A lone tryptophan sat among the helical residues of the binding site on CiaR, a two-component response regulator from Lactobacillales. All structures and outcomes described here were predicted by a model, and none was measured.

Target sequence: MRIQALLKRSGKLNDNSITYGDIQVNLATNSTLVDGQEVELLGKEFDLLVYFLQNQNVILPKTQIFDRLWGFDSDTTVSVVEVYISKIRKKLKETKFTSNLQTIRSVGYILKDVD

Starting minibinder, 85 residues: SKREAEDIIEDNKEEILDEFLDVIEEYAGDFFDKLSESRQDRIMSQFADPLFAPIFQDLYGGMPFEDALENFKERLIELLEEVMQ

Modelled complex:
Amino acid sequence: MRIQALLKRSGKLNDNSITYGDIQVNLATNSTLVDGQEVELLGKEFDLLVYFLQNQNVILPKTQIFDRLWGFDSDTTVSVVEVYISKIRKKLKETKFTSNLQTIRSVGYILKDVD
Amino acid sequence: SKREAEDIIEDNKEEILDEFLDVIEEYAGDFFDKLSESRQDRIMSQFADPLFAPIFQDLYGGMPFEDALENFKERLIELLEEVMQ
Repeated sequence: MRIQALLKRSGKLNDNSITYGDIQVNLATNSTLVDGQEVELLGKEFDLLVYFLQNQNVILPKTQIFDRLWGFDSDTTVSVVEVYISKIRKKLKETKFTSNLQTIRSVGYILKDVD
Repeated sequence: SKREAEDIIEDNKEEILDEFLDVIEEYAGDFFDKLSESRQDRIMSQFADPLFAPIFQDLYGGMPFEDALENFKERLIELLEEVMQ
């Protein structure tokens, strides 16, 4: 809630949306548009995208992403983070998200701001 | 060496995962589409975890990356067939 309120005041969140280059995300409908065309991101794919959009210019360790999205009681392992990064990179191919999402080897990922 | 094998995996990780997802879609897409998200995640992590051990062993033993990747794809297809039965 606090991050969304800050984004609204900055003009980056209009009602329930986040804009990042060619990507527009609607938090009320869990929808993702690339240049106005809907791209289907399901469940944790969408949650992962939003997590990065809300934490630009911050290194997100793989363990932190895993804890945030899968929690401690999961039967999954941290390697699922790498799988989901690959899934959203494929679906958001040739977007600002994919070009600005950098792998920090053996640590995690960072999404640079658009600018 | 161990470091060389680790470096090869890290340098090619996106290609390895891209092939992983492509094989799943081609051989088990309909099967996975019927599963809950949590069950998909569990199965994918169970396959992803064994992915790096066999690839590492092949590379550490001196196998070229392309051959190790083909072995990985064959193992993944076999695992998918077992899970779908």

The binder's first helix lay along target residues Glu82 to Lys90 and reached Arg105. Its second helix faced the target's Trp70, Lys44 and Tyr84, along with the loop around Thr77.

## Trial 1: Met44

The p.Met44Glu variant showed poorer predicted binding than the starting design. Like methionine, glutamate rested against target Val83, and it added a salt bridge to target Lys87. Placing a charge beside valine may have cost more than the bridge returned.

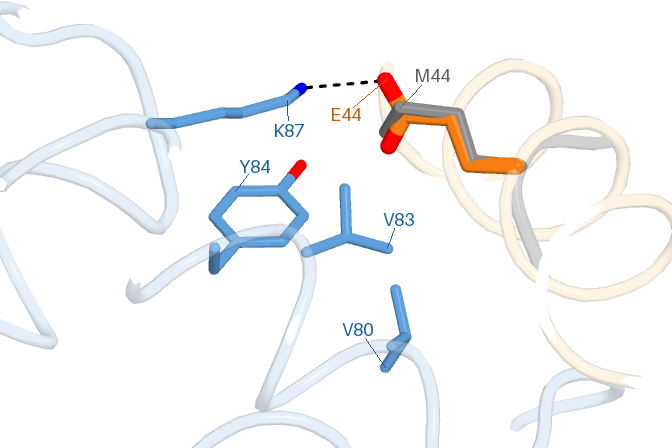
Binder p.Met44Glu near target Val83 and Lys87, with the old side chain gray, the new one orange and target residues blue. Throughout, dashed lines are the polar contacts of just the one model drawn; the text follows the consensus of the predictions, so the two can differ.

## Trial 2: Glu19

The p.Glu19Asp variant was expected to bind on par with the running best. Neither acid made lasting contact from this first-helix position. Binder Met44 lost its packing against target Val83, at no apparent cost.

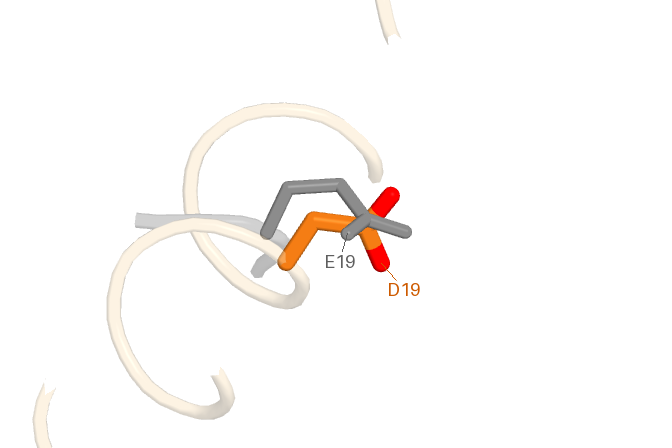
Binder p.Glu19Asp, with no target residue close enough to draw.

## Trial 3: Ala48

The binder was altered by p.Ala48Gly, and its modelled grip loosened. On the second helix, alanine had grazed target Ser79 and Val83, whereas glycine brushed only Ser79. The missing methyl group or glycine's tendency to destabilize helices could have been responsible.

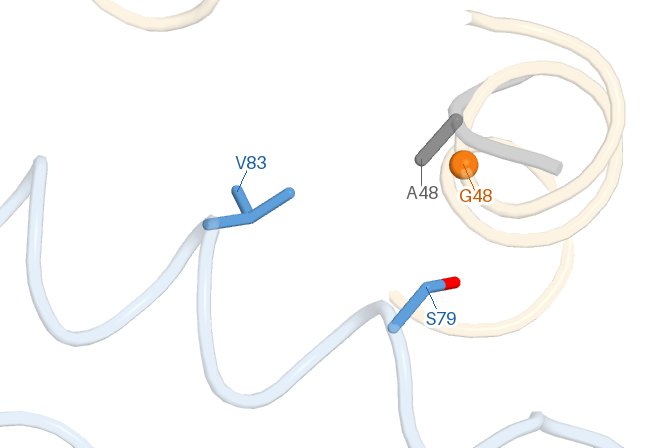
Binder p.Ala48Gly beside target Ser79 and Val83.

## Trial 4: Glu10

In the p.Glu10Asp variant, the computed bond with the target was about as strong as in the running best. The shorter acid still reached from the first helix to lie against the target's loop residue Arg105.

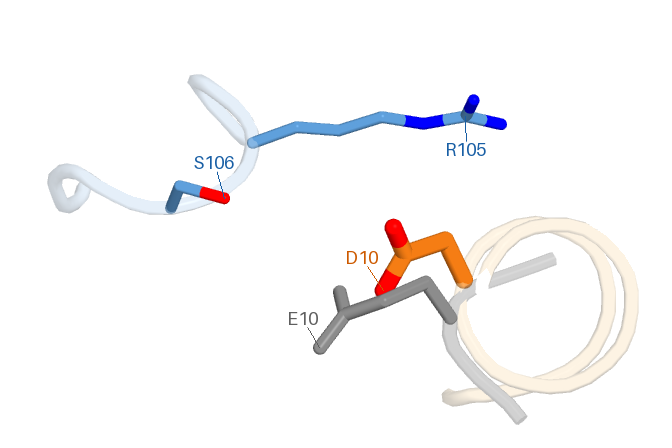
Binder p.Glu10Asp near target Arg105 and Ser106.

## Trial 5: Glu10

Carrying p.Glu10Gln, the binder was essentially unchanged in predicted binding. The neutral amide kept the packing against target Arg105. A charge here seemed dispensable, perhaps because binder Asp7 and Asp11 already paired with that arginine.

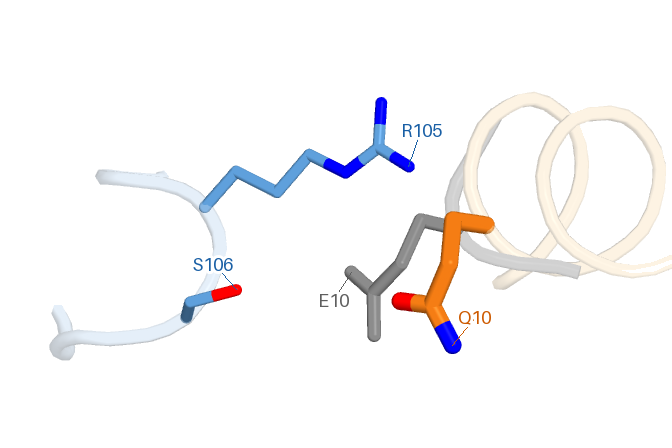
Binder p.Glu10Gln near target Arg105 and Ser106.

## Trial 6: Asp41

The p.Asp41Asn variant showed far poorer predicted binding. This second-helix aspartate had formed a salt bridge with target Lys44, hydrogen-bonded to target Trp70 and Tyr84, and nestled against both rings and Val80. Asparagine kept only the Tyr84 contacts. Binder Glu37 also lost its bridge to target Lys44, and binder Met44 its contact with target Val83. Since the two side chains are nearly the same size, the missing carboxylate was the likely cause.

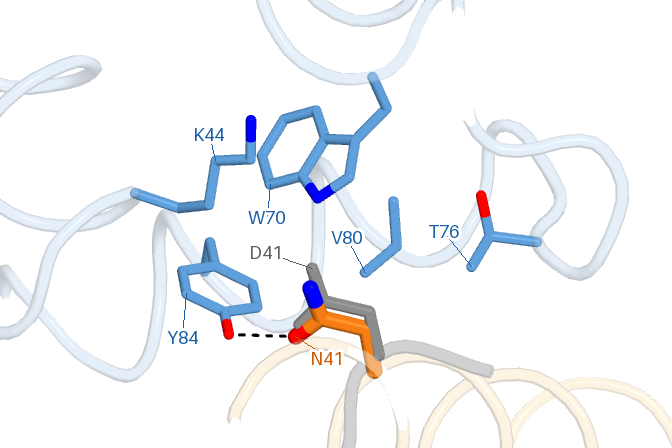
Binder p.Asp41Asn among target Lys44, Trp70, Val80 and Tyr84.

## Trial 7: Ser45

The p.Ser45His variant was expected to bind more weakly than the running best. Serine had only skimmed the target around Thr77, while histidine pressed against Thr76 and Thr77 and hydrogen-bonded to the latter. Binder Glu37 gained a hydrogen bond to the backbone of target Gly43. However, binder Glu37 and Asp41 both lost their bridges to target Lys44, and Asp41 came off target Val80. The bulky ring may have displaced the second helix.

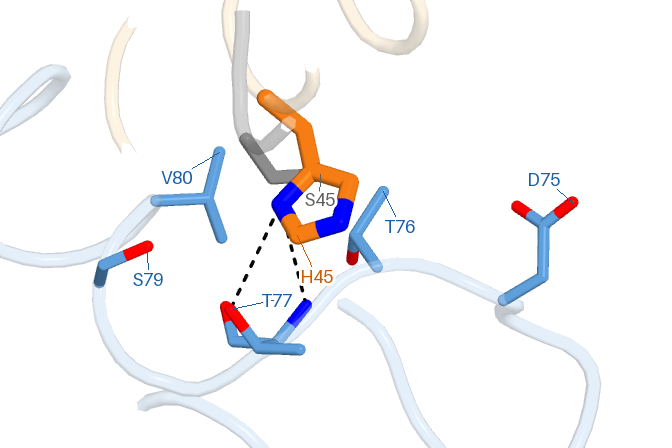
Binder p.Ser45His beside target Thr76, Thr77 and Val80.

## Trial 8: Leu17

The mutation p.Leu17Arg greatly loosened the binder's modelled grip. Leucine had lain against target Glu82 and Ser86 from the first helix, but the variant could not be placed reliably on the target. A long, charged side chain presumably fitted poorly between the helices, even with a glutamate nearby.

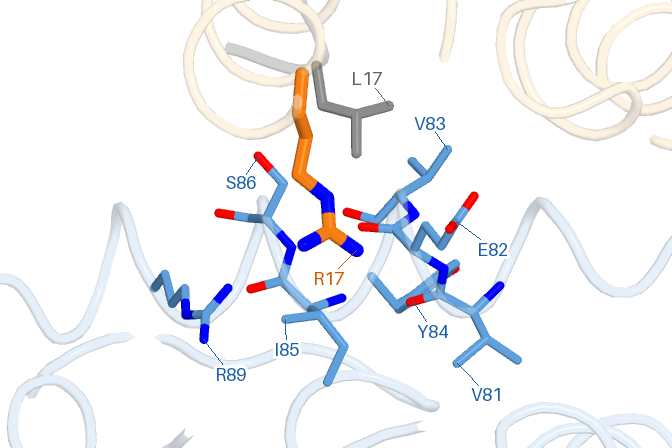
Binder p.Leu17Arg, overlaid on the earlier design's pose, near target Glu82, Ser86 and Arg89.

## Trial 9: Asp41

In the p.Asp41Glu variant, the predicted bond with the target was weaker than in the running best. Glutamate preserved the bridge to target Lys44 and the hydrogen bonds to target Trp70 and Tyr84. Binder Glu37, though, lost its packing and bridge with Lys44 and gained a hydrogen bond to Tyr84. The extra methylene apparently disturbed how the two acids shared the lysine.

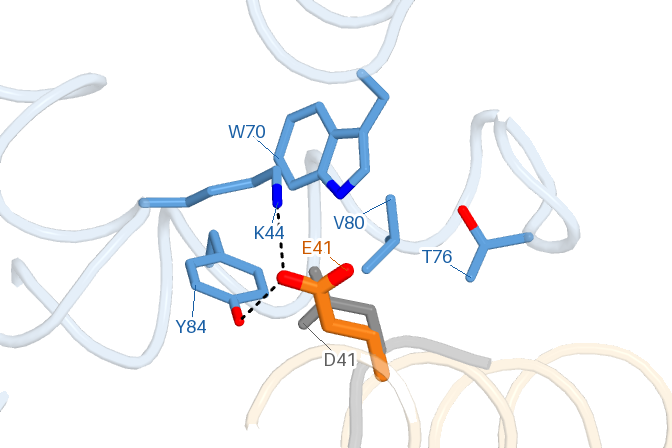
Binder p.Asp41Glu among target Lys44, Trp70 and Tyr84.

## Trial 10: Leu21

Carrying p.Leu21Ala, the binder was severely impaired in predicted binding. This first-helix leucine had packed against target Ser86, Lys87 and Lys90, and no trustworthy bound arrangement emerged without it. Alanine was probably too small to cover the lysines' nonpolar stems.

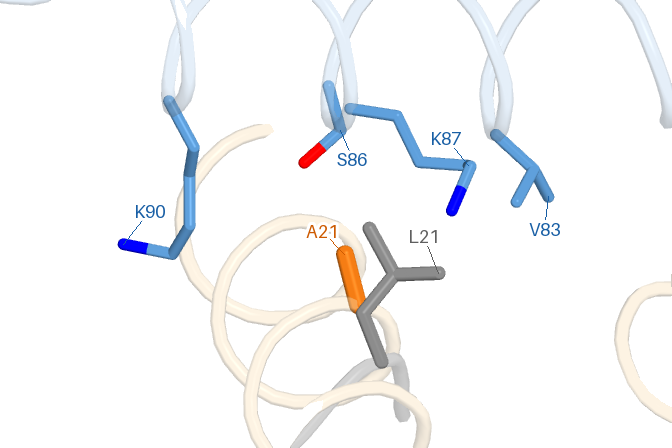
Binder p.Leu21Ala facing target Ser86, Lys87 and Lys90.

## Trial 11: Glu14

The p.Glu14Asp variant showed about the same computed binding as the running best. The salt bridge from the first helix to target Arg89 survived, suggesting that this pairing could accommodate either length of acid.

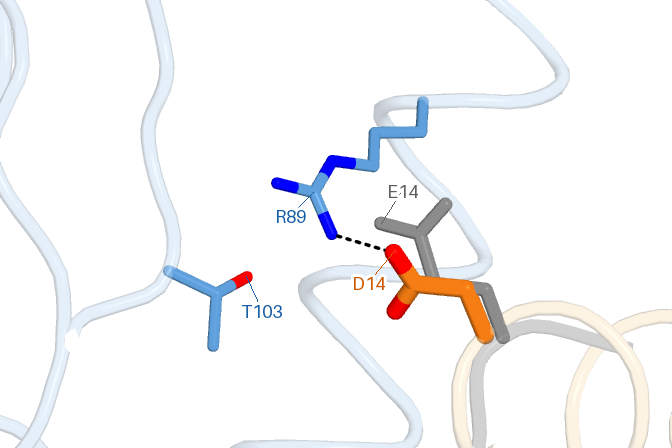
Binder p.Glu14Asp near target Arg89 and Thr103.

## Trial 12: Asp41

The p.Asp41Leu variant was expected to bind more weakly than the running best. Leucine still lay against target Trp70, Val80 and Tyr84 and reached Thr76, but could not make aspartate's polar bonds. Binder Glu37 also lost its bridge to target Lys44, binder Arg42 its contact with target Asp75, and binder Asp49 its hydrogen bond to target Thr77. The retained packing may explain why leucine suffered less than asparagine.

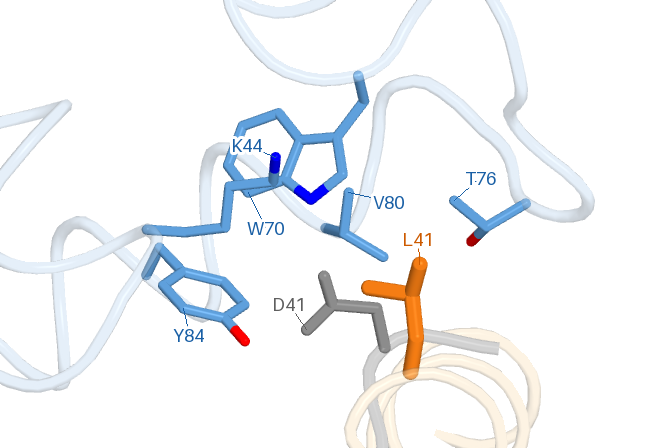
Binder p.Asp41Leu among target Trp70, Thr76, Val80 and Tyr84.

## Trial 13: Glu37

The binder was altered by p.Glu37Gln, which loosened its predicted grip. From the second helix, glutamate had rested on target Gly43 and Lys44, holding the lysine by a salt bridge and a backbone hydrogen bond. Glutamine made only a hydrogen bond to target Tyr84, again suggesting that this region favored negative charge.

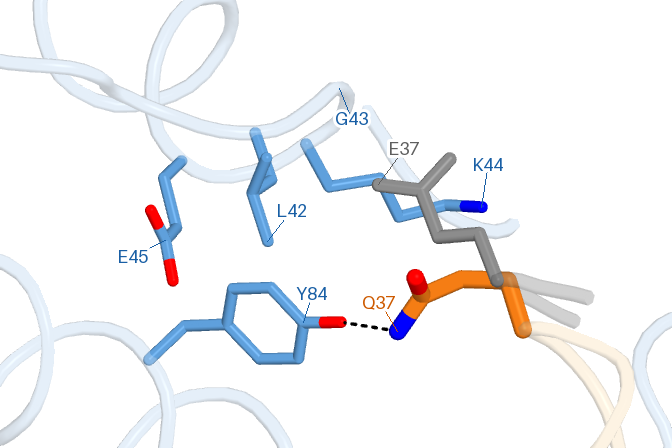
Binder p.Glu37Gln near target Gly43, Lys44 and Tyr84.

## Trial 14: Arg42

In the p.Arg42Lys variant, modelled binding was about as strong as in the running best, still the starting design. Either basic side chain leaned from the second helix onto target Asp75, so arginine's guanidinium group seemed unnecessary.

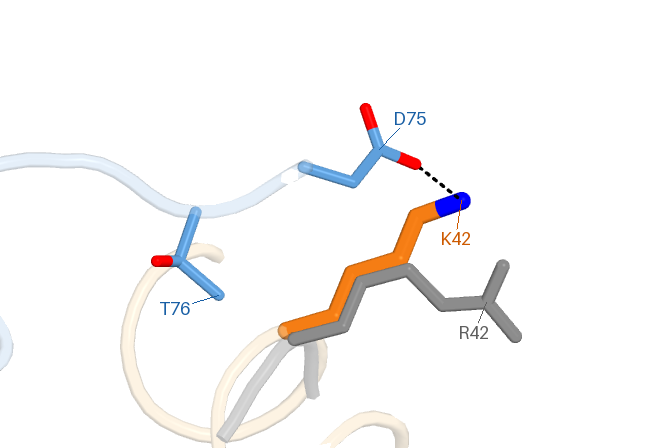
Binder p.Arg42Lys beside target Asp75 and Thr76.

## Trial 15: Ala48

Carrying p.Ala48Leu, the binder was greatly improved in predicted binding and became the running best. Like alanine, leucine only grazed target Ser79 and Val83, so the contacts did not explain the gain. The progression from glycine through alanine to leucine was consistent with a benefit from nonpolar bulk.

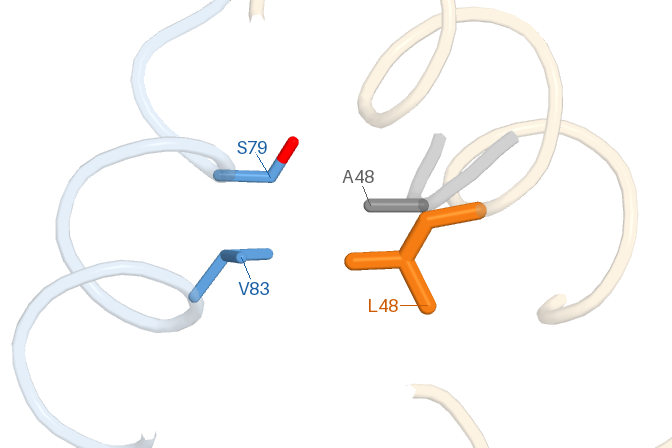
Binder p.Ala48Leu beside target Ser79 and Val83.

## Trial 16: Glu15

The p.Glu15Lys variant, built on the Leu48 design, was expected to bind on par with that running best. Neither side chain engaged the target steadily from the first helix, although binder Asp7 gained packing against target Arg105. The mutation was not kept.

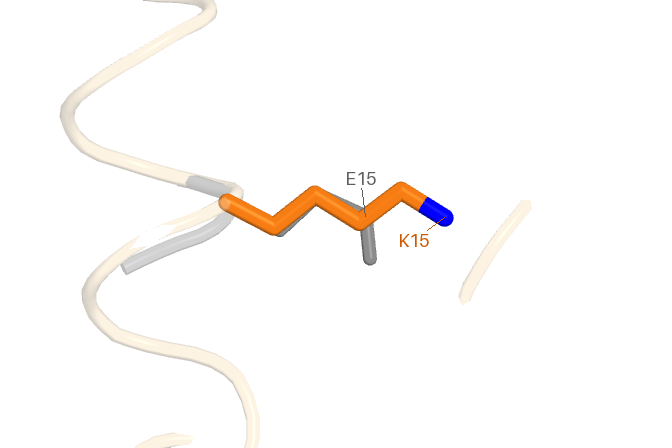
Binder p.Glu15Lys, with no target residue near enough to show.

## Trial 17: Pro50

The p.Pro50Lys variant, also built on the Leu48 design, was predicted to bind more strongly and became the running best. Neither proline nor lysine held a target contact, but binder Ser45 now settled against target Thr77 and Ser79 and hydrogen-bonded to the Thr77 backbone. Removing proline's backbone constraint may have let the second helix seat more closely.

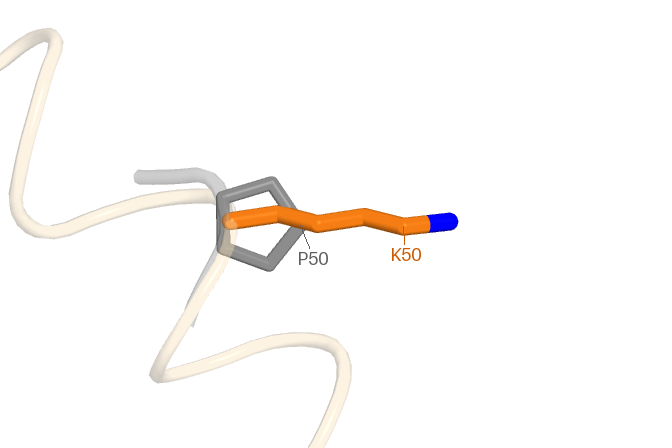
Binder p.Pro50Lys, with no target residue within drawing range.

## The resulting design

The best design combined p.Ala48Leu+p.Pro50Lys. Its predicted binding was far better than that of the starting design, and its interface was modelled with confidence.

Final sequence: SKREAEDIIEDNKEEILDEFLDVIEEYAGDFFDKLSESRQDRIMSQFLDKLFAPIFQDLYGGMPFEDALENFKERLIELLEEVMQ

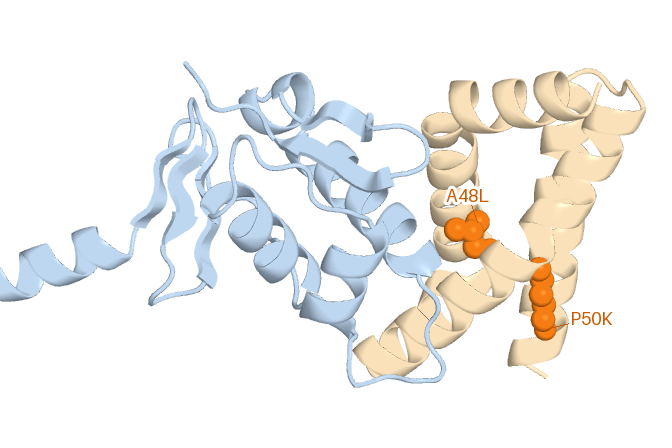
The whole final complex, with the target pale blue, the binder pale orange and binder Leu48 and Lys50 as orange spheres.

On the binder's second helix, the predictions favored aspartate at position 41, facing target Trp70 and Tyr84, and glutamate at 37, with both acids bridging to target Lys44. They also favored leucine at 48, which in the final design packed against target Ser79, as well as methionine over glutamate at 44, a small serine over histidine at 45, and lysine over proline at 50.

On the first helix, they favored leucines at 17 and 21 against the target helix around Ser86. Nearby binder acids paired with target Arg89, Lys90 and Arg105. Binder positions 10 and 14, like 42 on the second helix, tolerated conservative changes.

The changes to avoid were arginine at binder position 17, a shortened side chain at 21, glycine at 48, and anything that broke the bridge from binder Glu37 to target Lys44. Every variant seen to lose that bridge was predicted to bind worse, even when it gained other contacts.